An exposed strand that mixes acidic and hydrophobic side chains poses a chemical problem: a binder must pair with its backbone and cover its oily surfaces while leaving its charges with suitable partners or access to water. The target here, a Cdc6 C-terminal domain-containing protein from Thermococcaceae, presents such a site to a nanobody. All structures and binding effects described here come from computation rather than measurement.

Target sequence: MIEKIIQTLVDWGMVPHRQKTKAETIRTITNMLEAIKHEYDGKLPRWELKHFVQRFSRNSGFSERQIYRYINSLRALGFLDDYVELSTGKHYIVLSKRFGSRMLDLYRKYRAWLEE

Starting nanobody: EVQLVESGGRLVRTGGSLRLSCAASGYDKSIKYAGWFRQAPGKEREVVATISRSGGNTWYADSVKGRFTISRDNAKNTVYLQMNSLKPEDTAVYYCARIRGWIFYSDPDASVAYWGQGTQVTVSS

Predicted structure:
Amino acid sequence: MIEKIIQTLVDWGMVPHRQKTKAETIRTITNMLEAIKHEYDGKLPRWELKHFVQRFSRNSGFSERQIYRYINSLRALGFLDDYVELSTGKHYIVLSKRFGSRMLDLYRKYRAWLEE
Amino acid sequence: EVQLVESGGRLVRTGGSLRLSCAASGYDKSIKYAGWFRQAPGKEREVVATISRSGGNTWYADSVKGRFTISRDNAKNTVYLQMNSLKPEDTAVYYCARIRGWIFYSDPDASVAYWGQGTQVTVSS
């Protein structure tokens, strides 16, 4: 479940948050990822981004600026990426496998170091 | 099947202009786009510009829009990048590419079928 992954990353300090809003941070990020996955088939149209941010700002009580910051954190971690369809020039924010690939690479490197 | 060779990279001053060329040998009819990527030292490779096989559909990264122009000459099987108003942040190795029809910004290898070997562009202050 993606919520457990997000909780772990927040607990490790990998996602900026205020201590008193930690639970709301986890829930909001989880709900955004779930919405992109299930409501947008993994591809949020960039031209719908403002409406998406407004929705999650209202639902969470975080400012729109803070919602944008969470989206940017998810890009940096590799949960989200930017995607352009060249035939149309359309830009999407998409779910990405990059987070998982980076974690697997780190696991392999650490295991190799332990086994030296 | 397809081999790509870039040329034209060199040292230029800020505000200068440079034209890169990418000659291709071989052909893959299933790959309908060409483009340029760049990689600065210590940074990830990023897309710069793309062009369709027909030449009628171009796309530019925001960082270069208005300054760079991609073009192609299908008779010569060559793709060009005209770079104007060069800035120090444009310093990078430039790679030409044949592209599947989409760009994943953080995963260029998922987007690209064939890479060239790269040509160094350096923009001095």

Residues are numbered sequentially along each chain, not by an antibody scheme. In the starting model, the binder's CDR3 runs alongside target residues D81 to L86, joined to them by backbone hydrogen bonds, while CDR1 and CDR2 meet the target loop at L86 and S87. Each step makes a mutation in the baseline, the best design so far, and is judged against it.

Q: What does D107Y, in the binder's CDR3, do?

A: It is predicted to leave binding about the same, so the starting design stays the baseline. The aspartate only grazes target D81, and the tyrosine only grazes target D81 and R98. Binder Y105 gains packing against target H91, with no clear benefit.

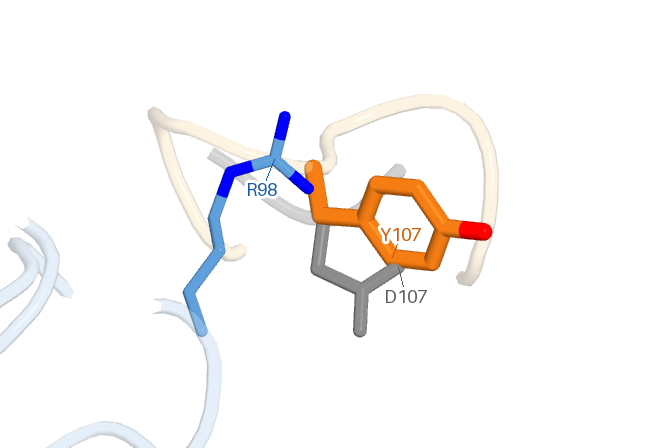
D107Y near target R98, with the old side chain gray, the new one orange and the target blue. In every panel, a dashed line is a polar contact in that particular model; the description keeps to bonds found in a majority of the models.

Q: How does I103L, in CDR3, fare?

A: This mutation is predicted to diminish binding and is dropped. Both isomers form a backbone hydrogen bond with target V84 and rest against target L86, and binder Y105 gains contact with target H91. These contacts do not explain the loss.

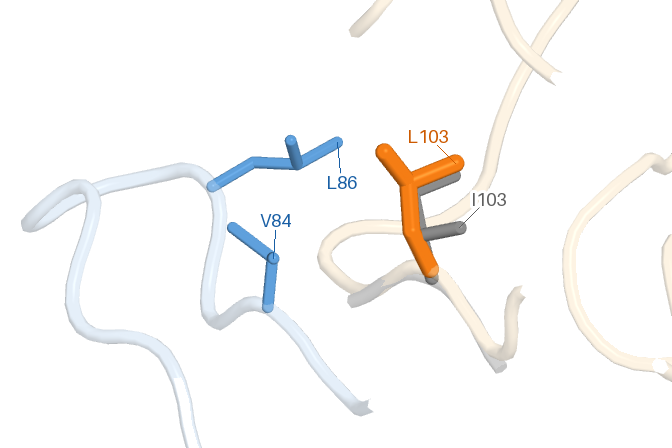
I103L beside target V84 and L86.

Q: What follows from T50R, in CDR2?

A: Arginine is predicted to diminish binding greatly, so threonine stays. Binder T50 sits against target L86, whereas the variant has no reliably modelled pose. A long, charged side chain probably fits poorly where a small one meets leucine.

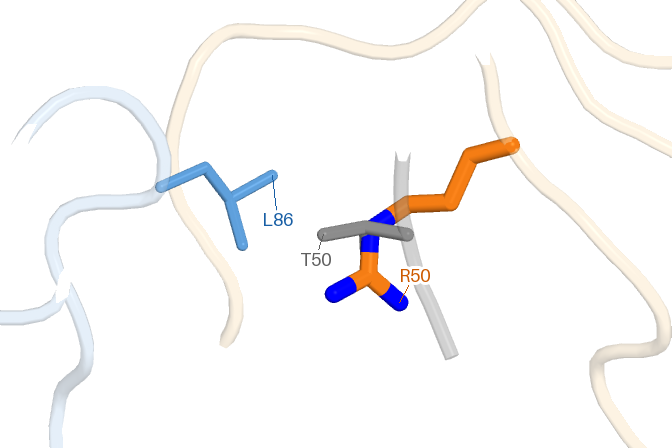
T50R beside target L86.

Q: What is the effect of Y33V, in CDR1?

A: It is predicted to diminish binding sharply and is discarded. The tyrosine lies against target L86 and hydrogen-bonds to the backbone of target S87. The variant cannot be placed with confidence, plausibly because valine lacks both the reach and the hydroxyl.

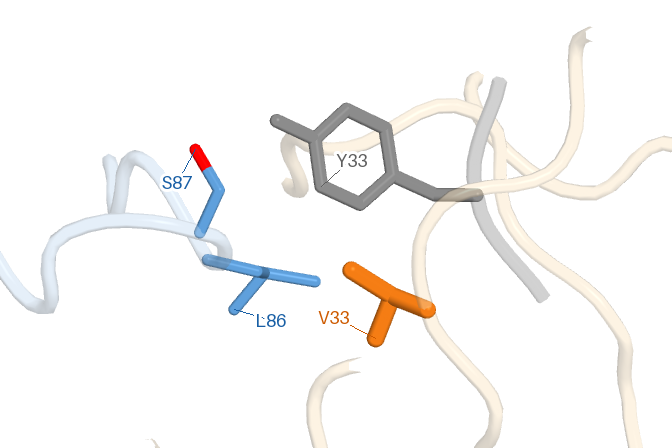
Y33V with target L86 and S87.

Q: How does Y33D compare with the baseline?

A: Aspartate is also predicted to diminish binding greatly and is not kept. No dependable pose emerges. A short carboxylate seems a poor substitute for a ring covering the hydrophobic target L86.

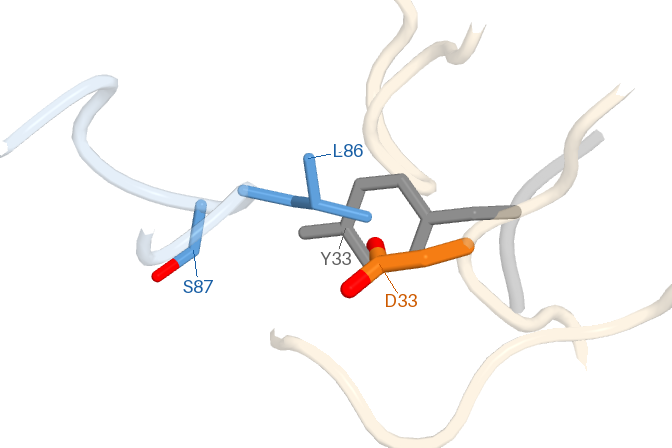
Y33D with target L86 and S87.

Q: What happens with Y33L?

A: Predicted binding is again much diminished, and tyrosine remains. Leucine could in principle suit target L86, but it cannot hydrogen-bond to target S87 through its side chain, and the pose is uncertain. Hydrophobicity alone appears insufficient here.

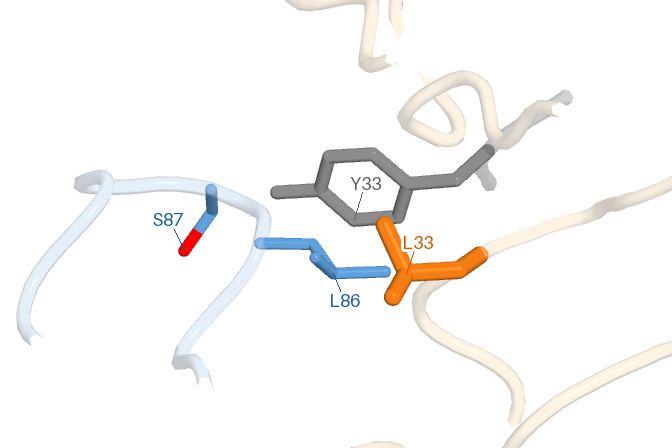
Y33L with target L86 and S87.

Q: What does R100L, in CDR3, do?

A: It is predicted to diminish binding, so the baseline stands. The arginine has no consistent contact with the target, and the leucine merely brushes target L86. The contacts offer no clear cause, though arginine might help support the CDR3 conformation.

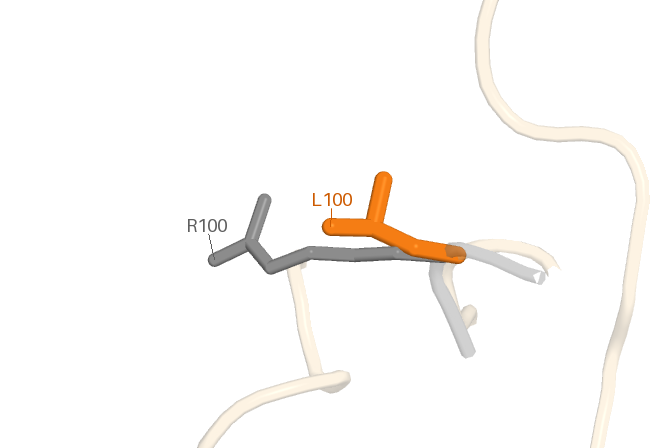
R100L, with no target residue near enough to be drawn.

Q: How does the design respond to I103T?

A: Threonine is predicted to diminish binding severely and is rejected. Isoleucine pairs with the backbone of target V84 and leans on target L86, while the variant has no trustworthy placement. Threonine keeps the branching near the backbone but is smaller and more polar, which suggests that nonpolar bulk matters.

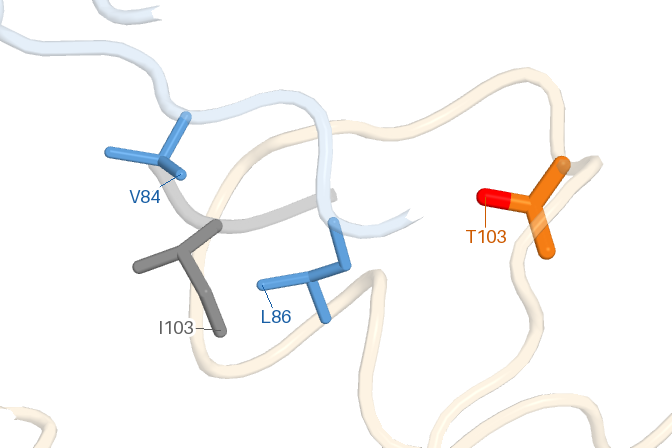
I103T superimposed on the baseline pose, with target V84 and L86.

Q: What comes of Y105D, in CDR3?

A: This step is predicted to diminish binding greatly and is not carried forward. Binder Y105 forms a backbone hydrogen bond with target D82 and lies against target D82 and V84. The variant's pose is unresolved, but aspartate would presumably remove packing surface and bring negative charge to an already acidic stretch.

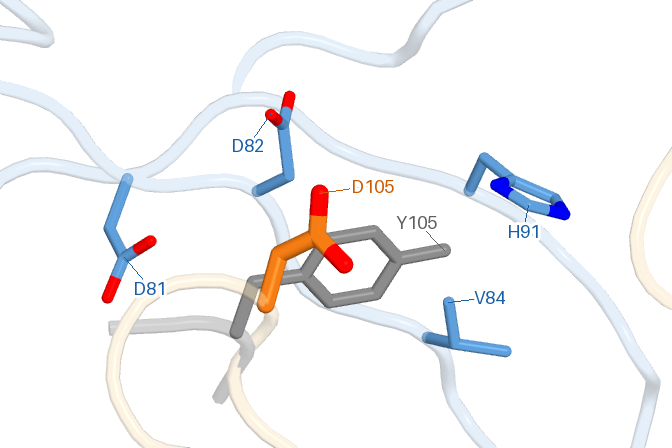
Y105D among target D81, D82, V84 and H91.

Q: What about G101R, also in CDR3?

A: Binding is predicted to diminish steeply, so glycine is retained. Binder G101 pairs backbone to backbone with target L86, and no reliable arrangement is found with arginine. That close approach may leave little room for a side chain.

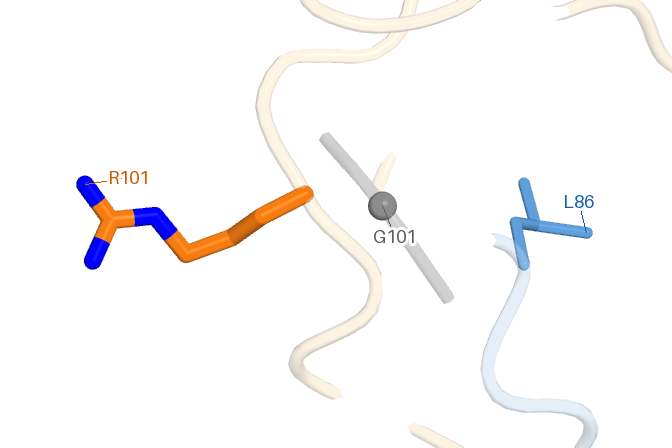
G101R superimposed on the baseline pose, with target L86.

Q: What does Y33R do?

A: It is predicted to diminish binding greatly and is set aside. The variant cannot be positioned reliably. Arginine has length and hydrogen-bond donors, but its flexible, charged side chain probably cannot reproduce tyrosine's fit against target L86 and S87.

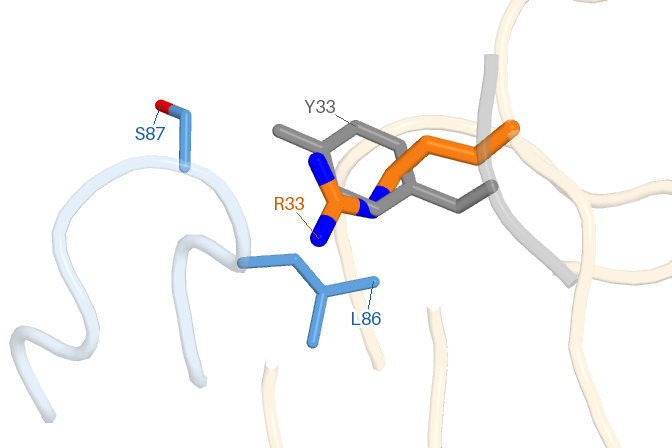
Y33R with target L86 and S87.

Q: How does G101S fare?

A: Even serine is predicted to diminish binding sharply, leaving the baseline unchanged. With the pose in doubt, the fate of the backbone bond to target L86 is unknown. Since small and large replacements both fare badly, the position may need glycine's minimal size or its unusual backbone angles.

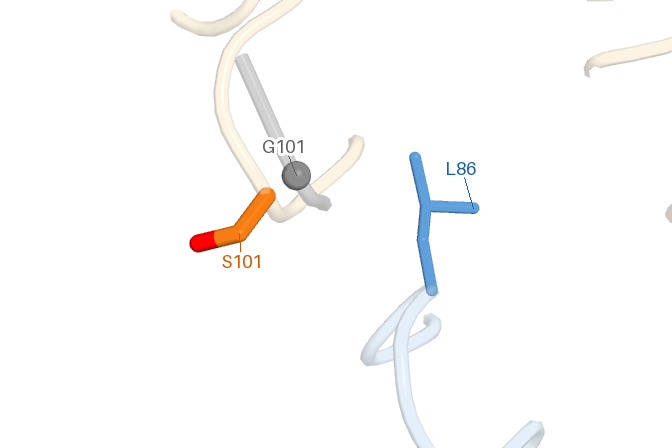
G101S beside target L86.

Q: What is the effect of S106R, in CDR3?

A: It is predicted to boost binding and becomes the baseline. Serine hydrogen-bonds to target D81 through its side chain, and to target D81 and R98 through its backbone. Arginine keeps the backbone bonds, adds a salt bridge to target D82 and lies against target R75, D81 and R98. Binder Y105 also gains contact with target H91. These additions apparently outweigh the cost of placing positive charge near target R75 and R98.

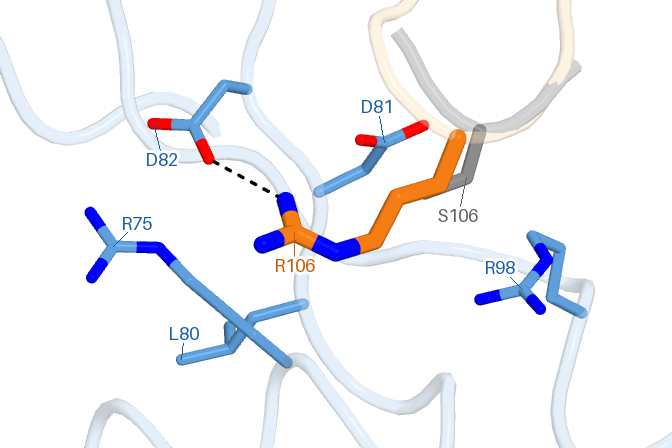
S106R among target R75, L80, D81, D82 and R98.

Q: With R106 in place, what does F104L in CDR3 do?

A: Leucine is predicted to boost binding, making F104L/S106R the baseline. Phenylalanine rests on target Y83, while leucine contacts both Y83 and D81 of the target. Elsewhere, binder I99 now meets target L86, binder I103 packs against target V84, and the backbone of binder Y105 bonds to target D81. The smaller side chain may let CDR3 settle more closely along the strand.

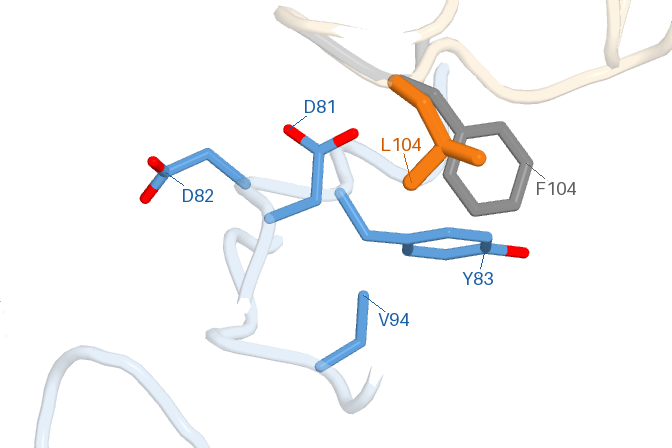
F104L among target D81, D82, Y83 and V94.

Q: How does Y105I compare with that baseline?

A: A boost in binding is predicted, and F104L/Y105I/S106R becomes the baseline. Isoleucine preserves the backbone bonds to target D81 and D82 and the packing against D82. It gives up tyrosine's contacts with target V84 and H91, and binder I99 loses its packing against target L86, so the contacts do not explain the gain. Unlike aspartate, isoleucine is nonpolar and favors an extended backbone, which may suit strand pairing.

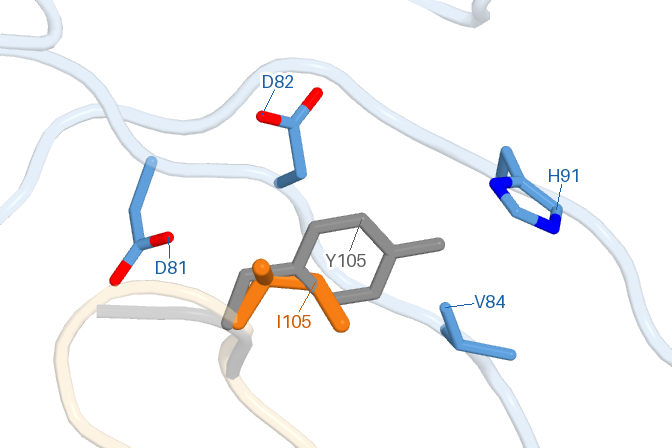
Y105I among target D81, D82, V84 and H91.

Q: What does Y33A do in this background?

A: It is predicted to diminish binding greatly and is dropped. Alanine still touches target L86, but the hydrogen bond to target S87 disappears. Binder W59 also loses its contact with target L86, although binder I99 gains one. Together with the other replacements, this suggests that tyrosine's combination of ring and hydroxyl suits this loop.

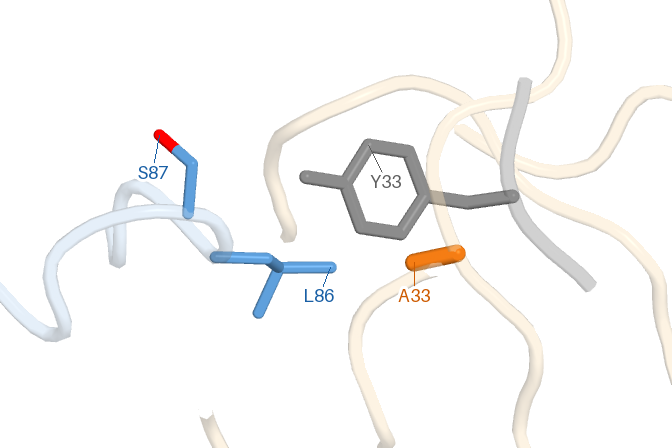
Y33A with target L86 and S87.

Q: How does I103L fare on the current baseline?

A: Once more it is predicted to diminish binding, so isoleucine stays. The backbone bond to target V84 survives, but packing against target V84 and L86 is lost, while binder W59 gains contact with target V84. Isoleucine's particular shape seems to matter alongside its hydrophobicity.

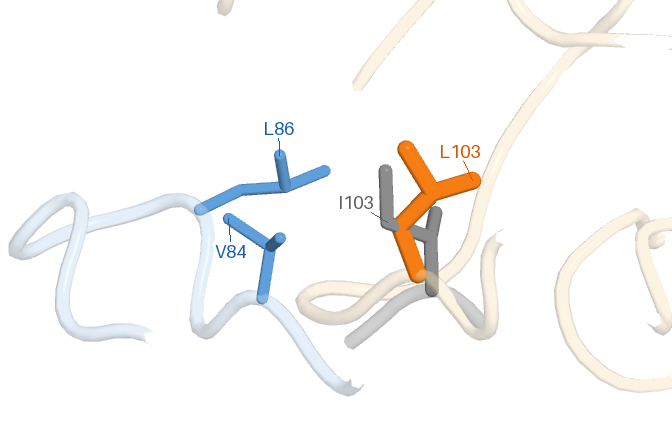
I103L beside target V84 and L86.

Q: What happens with G101S on this baseline?

A: Serine is predicted to diminish binding greatly and is not kept. The backbone bond to target L86 persists, and binder R106 loses its packing against target R98. So small a change hardly explains so large a drop; crowding or backbone strain remains a plausible cause.

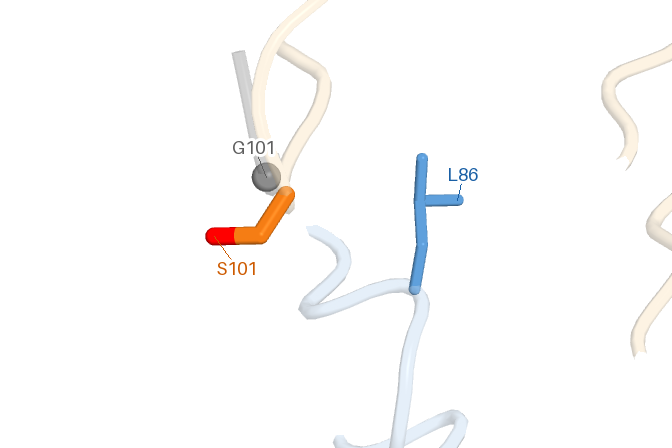
G101S beside target L86.

The best design overall is F104L/Y105I/S106R, which is predicted to bind far better than the starting nanobody.

Its sequence: EVQLVESGGRLVRTGGSLRLSCAASGYDKSIKYAGWFRQAPGKEREVVATISRSGGNTWYADSVKGRFTISRDNAKNTVYLQMNSLKPEDTAVYYCARIRGWILIRDPDASVAYWGQGTQVTVSS

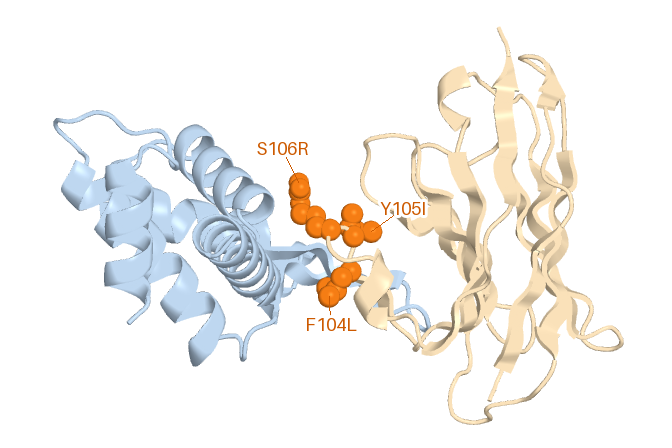
The whole final complex, with the target pale blue, the binder pale orange and the side chains changed by F104L/Y105I/S106R as orange spheres.

For this target, the predictions favor a CDR3 that pairs its backbone with target D82, V84 and L86 through binder positions 105, 103 and 101. Among the residues tried, they prefer glycine at 101, isoleucine at 103 and 105, and leucine over phenylalanine at 104, next to binder W102 on target Y83. Arginine is favored at binder position 106, where it packs against target R75, D81 and R98, although its salt bridge to target D82 is absent from the final model. Framework residue E44 of the binder, never varied here, forms a salt bridge with target R98.

Around target L86, the predictions favor keeping binder Y33, whose hydroxyl reaches the backbone of target S87, and the compact binder T50, with binder N57 and W59 completing the surroundings. They argue against charge at binder positions 33 and 50, aliphatic substitutes for Y33, a side chain at 101, leucine or threonine at 103, aspartate at 105, and exchanging R100 for leucine, even though that arginine makes no lasting contact with the target.